# Mutating a minibinder against an exonuclease domain-containing protein

The starting design is a 66-residue minibinder with three helices. It lays its first helix across the target, an exonuclease domain-containing protein from Sphingomonadales.

Target sequence: MKDILTQTDRRVAILDIEASALGAGSYPIEVGVALVQGGPKPIETGARIIRPTPSWRKSGTWSPASEAVHGLSVETLNQHGHDPGEVYSWLNALLGQHVIVATDAPRYDQDWLDRLIDAAGQEQQFTIYHFEVLTHGFSADQHSHLAYLLRRSPIPHRAAPDALRLATKLMEAQLGYPPRTAPMEPTTSD

Starting binder: MTKDEEEFLMYSSRLNELGEDYSEDYFRRGKTPPAGFQAFLEQANTPEVKRLKKKYYELKDKLERQ

Backbone model:
């Protein structure tokens, strides 16, 4: 497995999931994606906030400490959140073919993804990996540069900005200069 | 991706997660953890890490020869 981030025959995505709480009873409230495309194309980002199911609201855990971090209220999610099925179809359309999907916390993100999948009644069409798999071909200098970039970069605590932060720092460490970024087209999901 | 590439990424991903757990344990005890993934692979000797390392390197070598 050679330079994954620079290949042109497949894409790389960083996935981030924000949740109602940490631990048992938590449910996903926002998903965000940063797509790293080969060649000169900018890193594209997109996100969906998720309308909680009645079951999640009744039986799930809502943490005020987590809300203080991500800034999304249950009311905002109820009023403006996308249906879980729509969110999951959007993810499968973006990530289901020719994409290596990575995250900084695959164990936690898989648990939240499982909750989303159960609510959507669909099957997962992509595997998530720890983002460090993307550094397989990095030199010692590139590893040091990545560590420096991440240490100095604040975490926004929203799904698309968090995914973009990781994707841009990975690419900057590989390229030696910051990549360009752009938001996705707004109509990419069903 | 090929099946071998998928397996390589799975083992690499799991080993990276274990490396994070390993470093967190060092920090909790006030000690200096290994300086990165390769140092973790050289230093850690639990049965799970040994098993995963063997498969990781087998697949790495196989993929580099293709």
């Amino acid at each position: 497995m050679k330079d994954i981030l620079t290949q042109t025959d497949r894409r790389v995505a960083i996935l981030d999931i924000e949740a109602s709480a940490l631990g048992a009873g938590s449910y996903p409230i926002e998903v965000g994606v940063a797509l790293v495309q080969g060649g000169p194309k900018p890193i594209e980002t997109g996100a969906r906030i998720i309308r909680p199911t009645p079951s999640w609201r009744k039986s799930g855990t809502w943490s005020p400490a987590s809300e203080a971090v991500h800034g999304l209220s249950v009311e905002t999610l109820n009023q403006h959140g996308h249906d879980p099925g729509e969110v999951y179809s959007w993810l499968n359309a973006l990530l289901g073919q020719h994409v290596i999907v990575a995250t900084d916390a695959p164990r936690y993100d898989q648990d939240w993804l499982d909750r989303l999948i159960d609510a959507a009644g669909q099957e997962q069409q992509f595997t998530i990996y720890h983002f460090e798999v993307l550094t397989h071909g990095f030199s010692a200098d590139q590893h040091s540069h990545l560590a420096y970039l991440l240490r100095r970069s604040p975490i926004p605590h929203r799904a698309a900005p968090d995914a973009l932060r990781l994707a841009t720092k990975l690419m900057e460490a590989q390229l030696g200069y910051p990549p360009r970024t752009a938001p996705m087209e707004p109509t990419t999901s069903d | 991706m090929t099946k071998d590439e998928e397996e390589f990424l799975m083992y690499s991903s799991r080993l990276n997660e274990l490396g994070e757990d390993y470093s967190e344990d060092y920090f909790r005890r006030g000690k200096t953890p290994p300086a990165g993934f390769q140092a973790f692979l050289e230093q850690a000797n639990t049965p799970e890490v040994k098993r995963l390392k063997k498969k990781y390197y087998e697949l790495k070598d196989k993929l580099e020869r293709q």

Early in that helix, binder F8, L9 and S12 cover a largely nonpolar patch formed by target M1, I100, Y129, V133 and H136. Farther along, binder S13, N16 and E20 gather around target H130, while binder E17 and D21 form salt bridges with target R107. All structures and mutational effects described here come from a predictive model, not from measurement. Each mutant is made from, and compared with, the best design so far, called the template.

1. M10R/E20S is predicted to weaken binding. Binder E20 lies against target H130 and hydrogen bonds to it, whereas the shorter serine only grazes it. Position 10 stays at the margin, near target Y129, with either side chain. Binder S12 and K60 also lose contact with target V133 and H136, respectively. The looser hold on H130 may matter, but the two mutations cannot be judged separately.

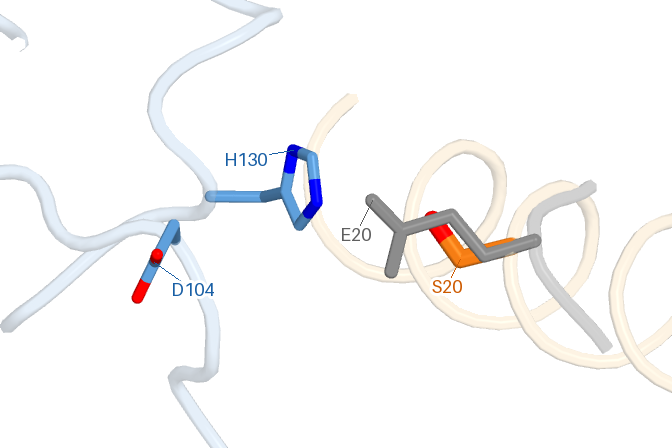
E20S beside target D104 and H130, with the old side chain gray, the new one orange and target residues blue. Each close-up shows one of several predicted models, with close polar atoms joined by dashes; the description keeps to bonds found in a majority of the models.

2. E64I ranks worse. The glutamate, in the binder's third helix, just brushes target H136, and isoleucine finds no lasting partner. Binder M10 gains contact with target Y129 while binder S12 leaves target V133. These small shifts do not clearly explain the decline.

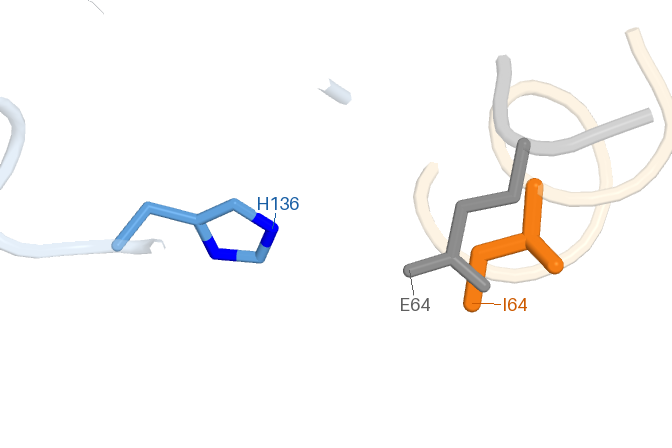
E64I with target H136.

3. With F8V, computed binding goes down sharply. The phenylalanine in the first helix touches both target M1 and H136, but valine reaches only M1. Binder E5, S12 and N16 lose packing contacts as well, although S12 gains a hydrogen bond to target H136. The large ring probably helps seat the helix, and it stays in the template.

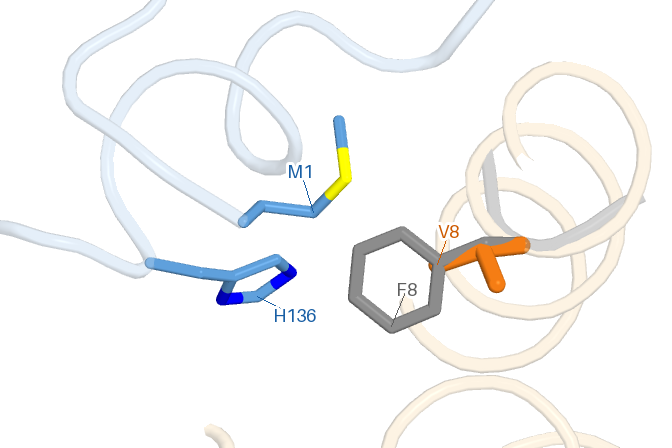
F8V with target M1 and H136.

4. D25E leaves predicted affinity about the same and is not kept. The mutation lengthens a first-helix side chain while preserving its charge, and neither version makes steady contact with the target.

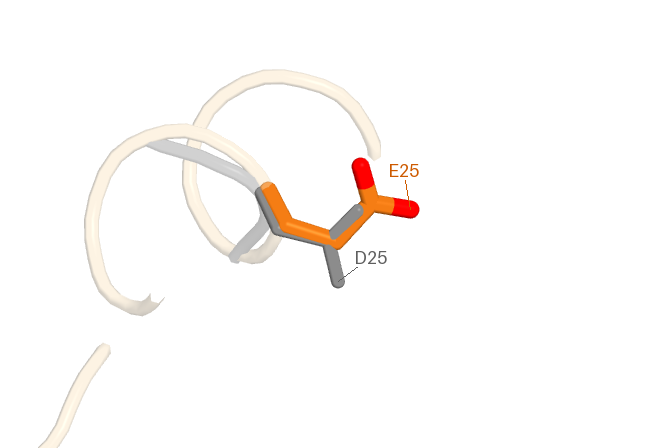
D25E, with no target residue near enough to show.

5. E17W is far less likely to bind, by the model. Binder E17 rests against target P106 and R107, hydrogen bonds to the R107 backbone and pairs with its positive charge. Tryptophan is bulky and neutral, and the model cannot place this mutant reliably. The glutamate appears to be a polar anchor.

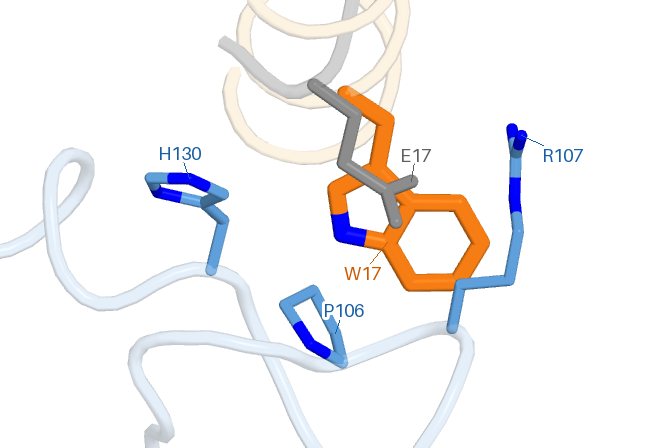
E17W with target P106, R107 and H130.

6. L9M/E17Y ranks far worse. Binder L9 normally nestles among target M1, I100, Y129 and V133, but the mutant's position is too uncertain for new contacts to be read. Losing the E17 carboxylate could account for the result, as in the previous mutant, so the effect of methionine at position 9 remains unknown.

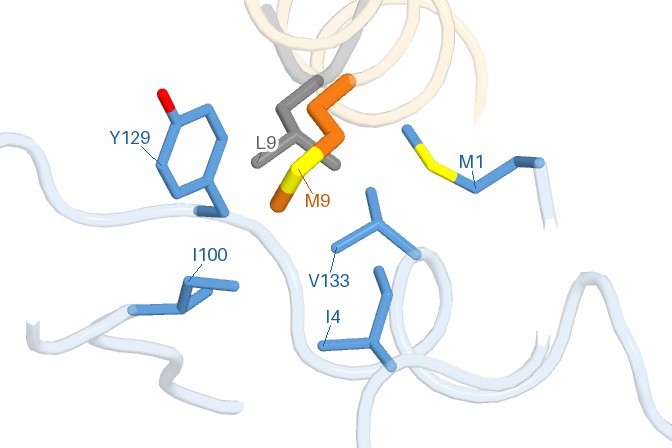
L9M with target M1, I4, I100, Y129 and V133.

7. R14V/K31E is predicted to strengthen binding. Binder R14 holds a positive charge near target R107, while valine has no steady contact. Loop position 31 makes none as either lysine or glutamate, and binder M10 settles against target Y129. Less charge repulsion could play a part in this template, but neither mutation can be credited alone. The double mutant becomes the template.

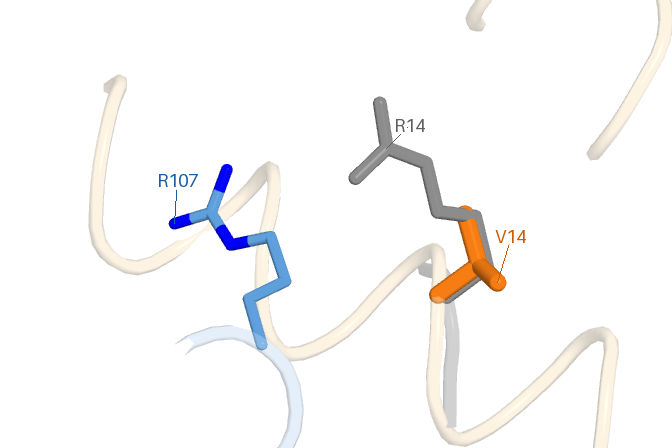
R14V with target R107.

8. Predicted affinity is much lower for S13Y/E17M. In the template, the small binder S13 fits against target Y129 and hydrogen bonds to the backbone of target H130. The mutant has no dependable placement. Tyrosine may crowd that close approach, but methionine also removes the charge at position 17, the change shared with mutants 5 and 6.

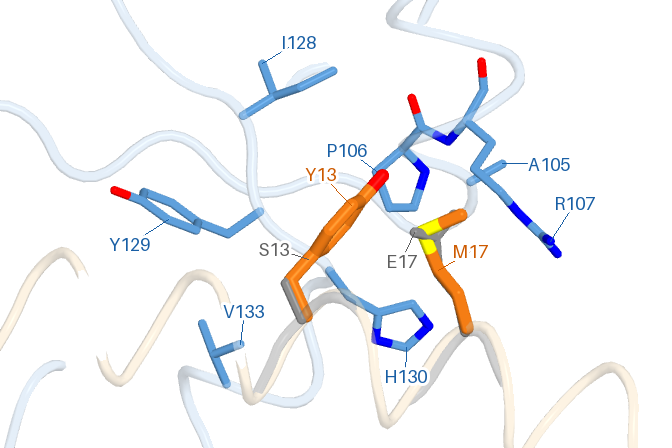
S13Y/E17M laid onto the template's pose, with target A105, P106, R107, I128, Y129, H130 and V133.

9. Computed binding goes up with P34Y. The proline in the binder's second helix has no steady partner, whereas tyrosine lies against target H143. Binder F27 now meets target A147 and L150, and binder N16 hydrogen bonds to target E132. In exchange, binder E20 leaves target H130 and binder D21 loses its salt bridge to target R107. The aromatic ring seems to extend the interface onto another patch, outweighing those polar losses. P34Y is carried forward.

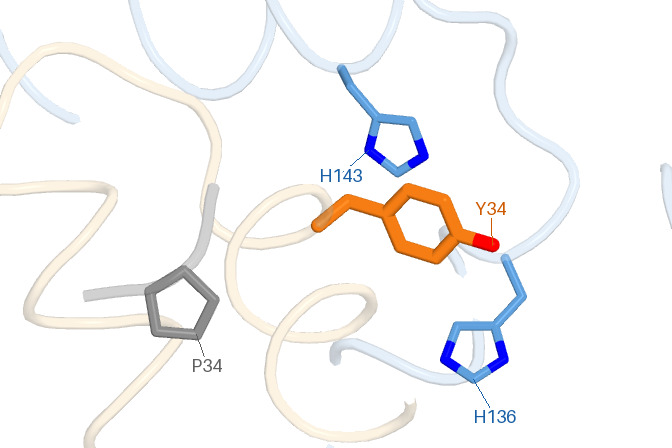
P34Y with target H136 and H143, the unmutated binder laid onto the mutant's pose.

10. E5A/F37M ranks worse. Binder E5 leans on target M1, a contact that alanine loses, and position 37 in the second helix stays off the interface. Binder L9 also parts from target M1, and the bond between binder N16 and target E132 disappears. Thinner packing around the target's first residue is a plausible cause, though F37M may contribute.

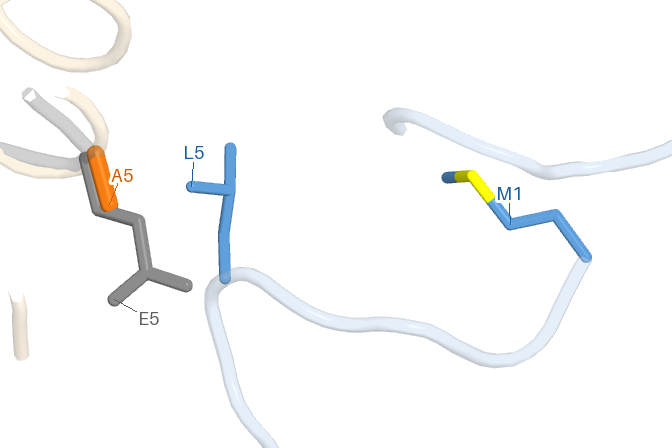
E5A with target M1 and L5.

11. N45D makes no appreciable difference to computed binding, and the template stands. This binder loop position has no steady target contact as either an amide or an acid, so the added charge has no evident partner.

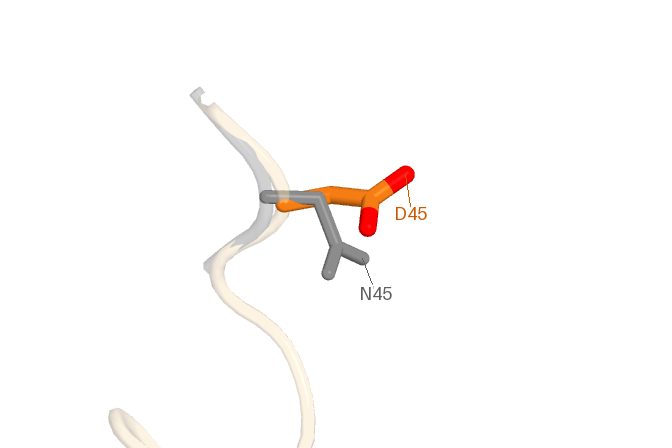
N45D, with no target residue close enough to draw.

12. S12T/T32N is predicted to weaken binding greatly. Binder position 12 keeps its contact with target V133. In the binder loop, T32 touches target H143 and S144, but asparagine retains only H143, while neighboring binder P33 gains contact with target A147. These changes look modest for so large a drop. Threonine's branching may suit the helix poorly, or asparagine may fit the loop less well, and the pair cannot tell us which.

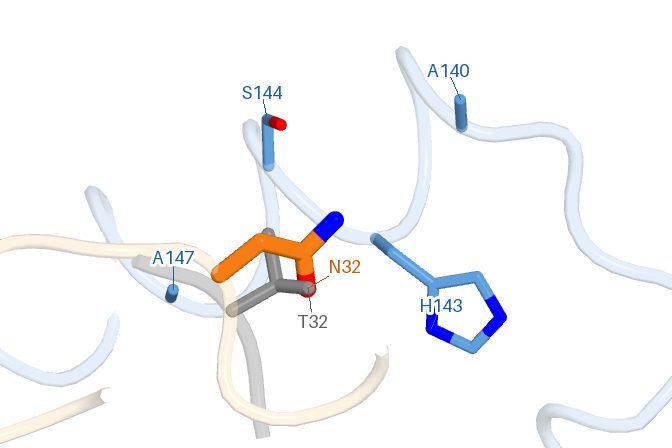
T32N with target A140, H143, S144 and A147.

13. E5F ranks about level with the template. Phenylalanine trades the glutamate's contact with target M1 for target I4 and I100. Binder Y56 gains packing and a hydrogen bond with target H136, while binder L9 loses target M1. Gains and losses apparently cancel, and the mutation is not kept.

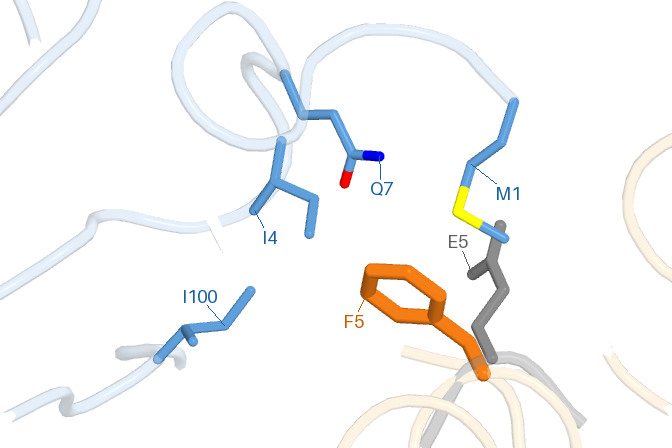
E5F with target M1, I4, Q7 and I100.

14. Predicted affinity is higher with N16L. The asparagine in the first helix touches target H130 and hydrogen bonds to target E132. Leucine gives up that bond but fits against target H130, E132 and V133, as binder S12 loses its contact with V133. Burying nonpolar surface here is probably worth more than a hydrogen bond that competes with water. N16L joins the template.

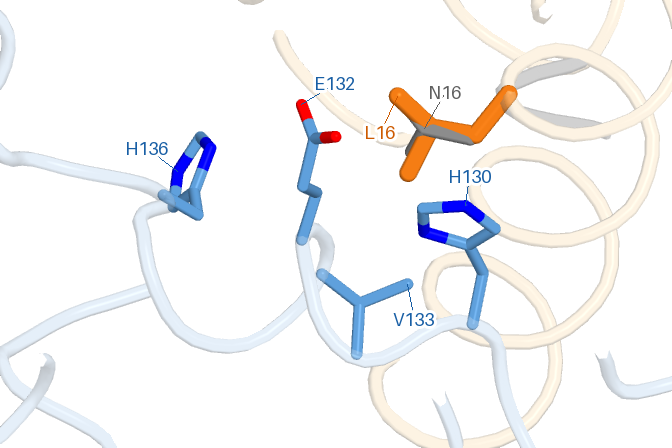
N16L with target H130, E132, V133 and H136.

15. V14R leaves computed binding essentially unchanged. The restored arginine again sits near target R107, and binder E17 loses its hydrogen bond to the R107 backbone. The like charges evidently cost little in this template, which cautions against crediting R14V for the gain in mutant 7. Valine is retained.

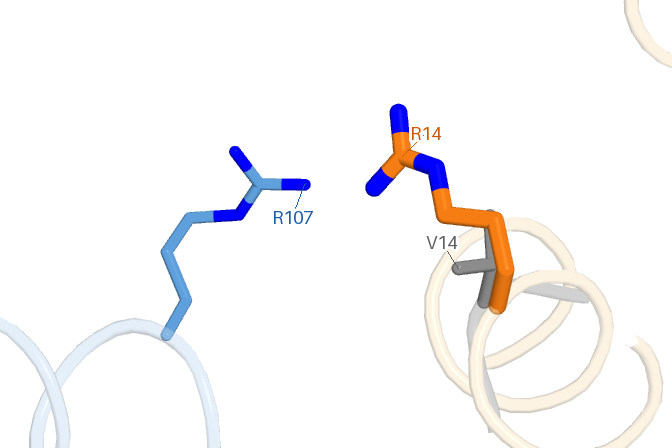
V14R with target R107.

The best design is mutant 14, which carries R14V/N16L/K31E/P34Y. It ranks far better than the starting design, and its interface is predicted with confidence.

Final binder: MTKDEEEFLMYSSVLLELGEDYSEDYFRRGETPYAGFQAFLEQANTPEVKRLKKKYYELKDKLERQ

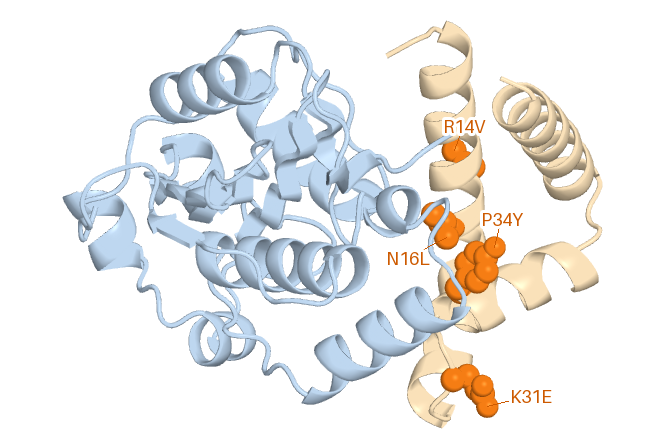
The final complex, with the target pale blue, the binder pale orange and side chains that differ from the start as orange spheres.

Against this target, the predictions favor a helix that combines nonpolar packing with well-placed polar groups. On the binder, that means a large ring at position 8 for target M1 and H136, and leucine at 16 over target H130, E132 and V133. Binder L9 fills the patch around target I100 and Y129, and the small S13 bonds to the target H130 backbone, although neither is tested alone. Position 17 calls for glutamate facing target R107.

The predictions also favor reaching the target surface from H143 to R151, with tyrosine at binder position 34, packing from binder F27 and T32, and backbone hydrogen bonds from binder F27, G30 and E31 to target R151. The substitutions tried at binder positions 25 and 45 offer little, and position 14 accepts valine or arginine. The changes most worth avoiding are shrinking binder F8, replacing E17 with a large neutral residue, and the pair S12T/T32N.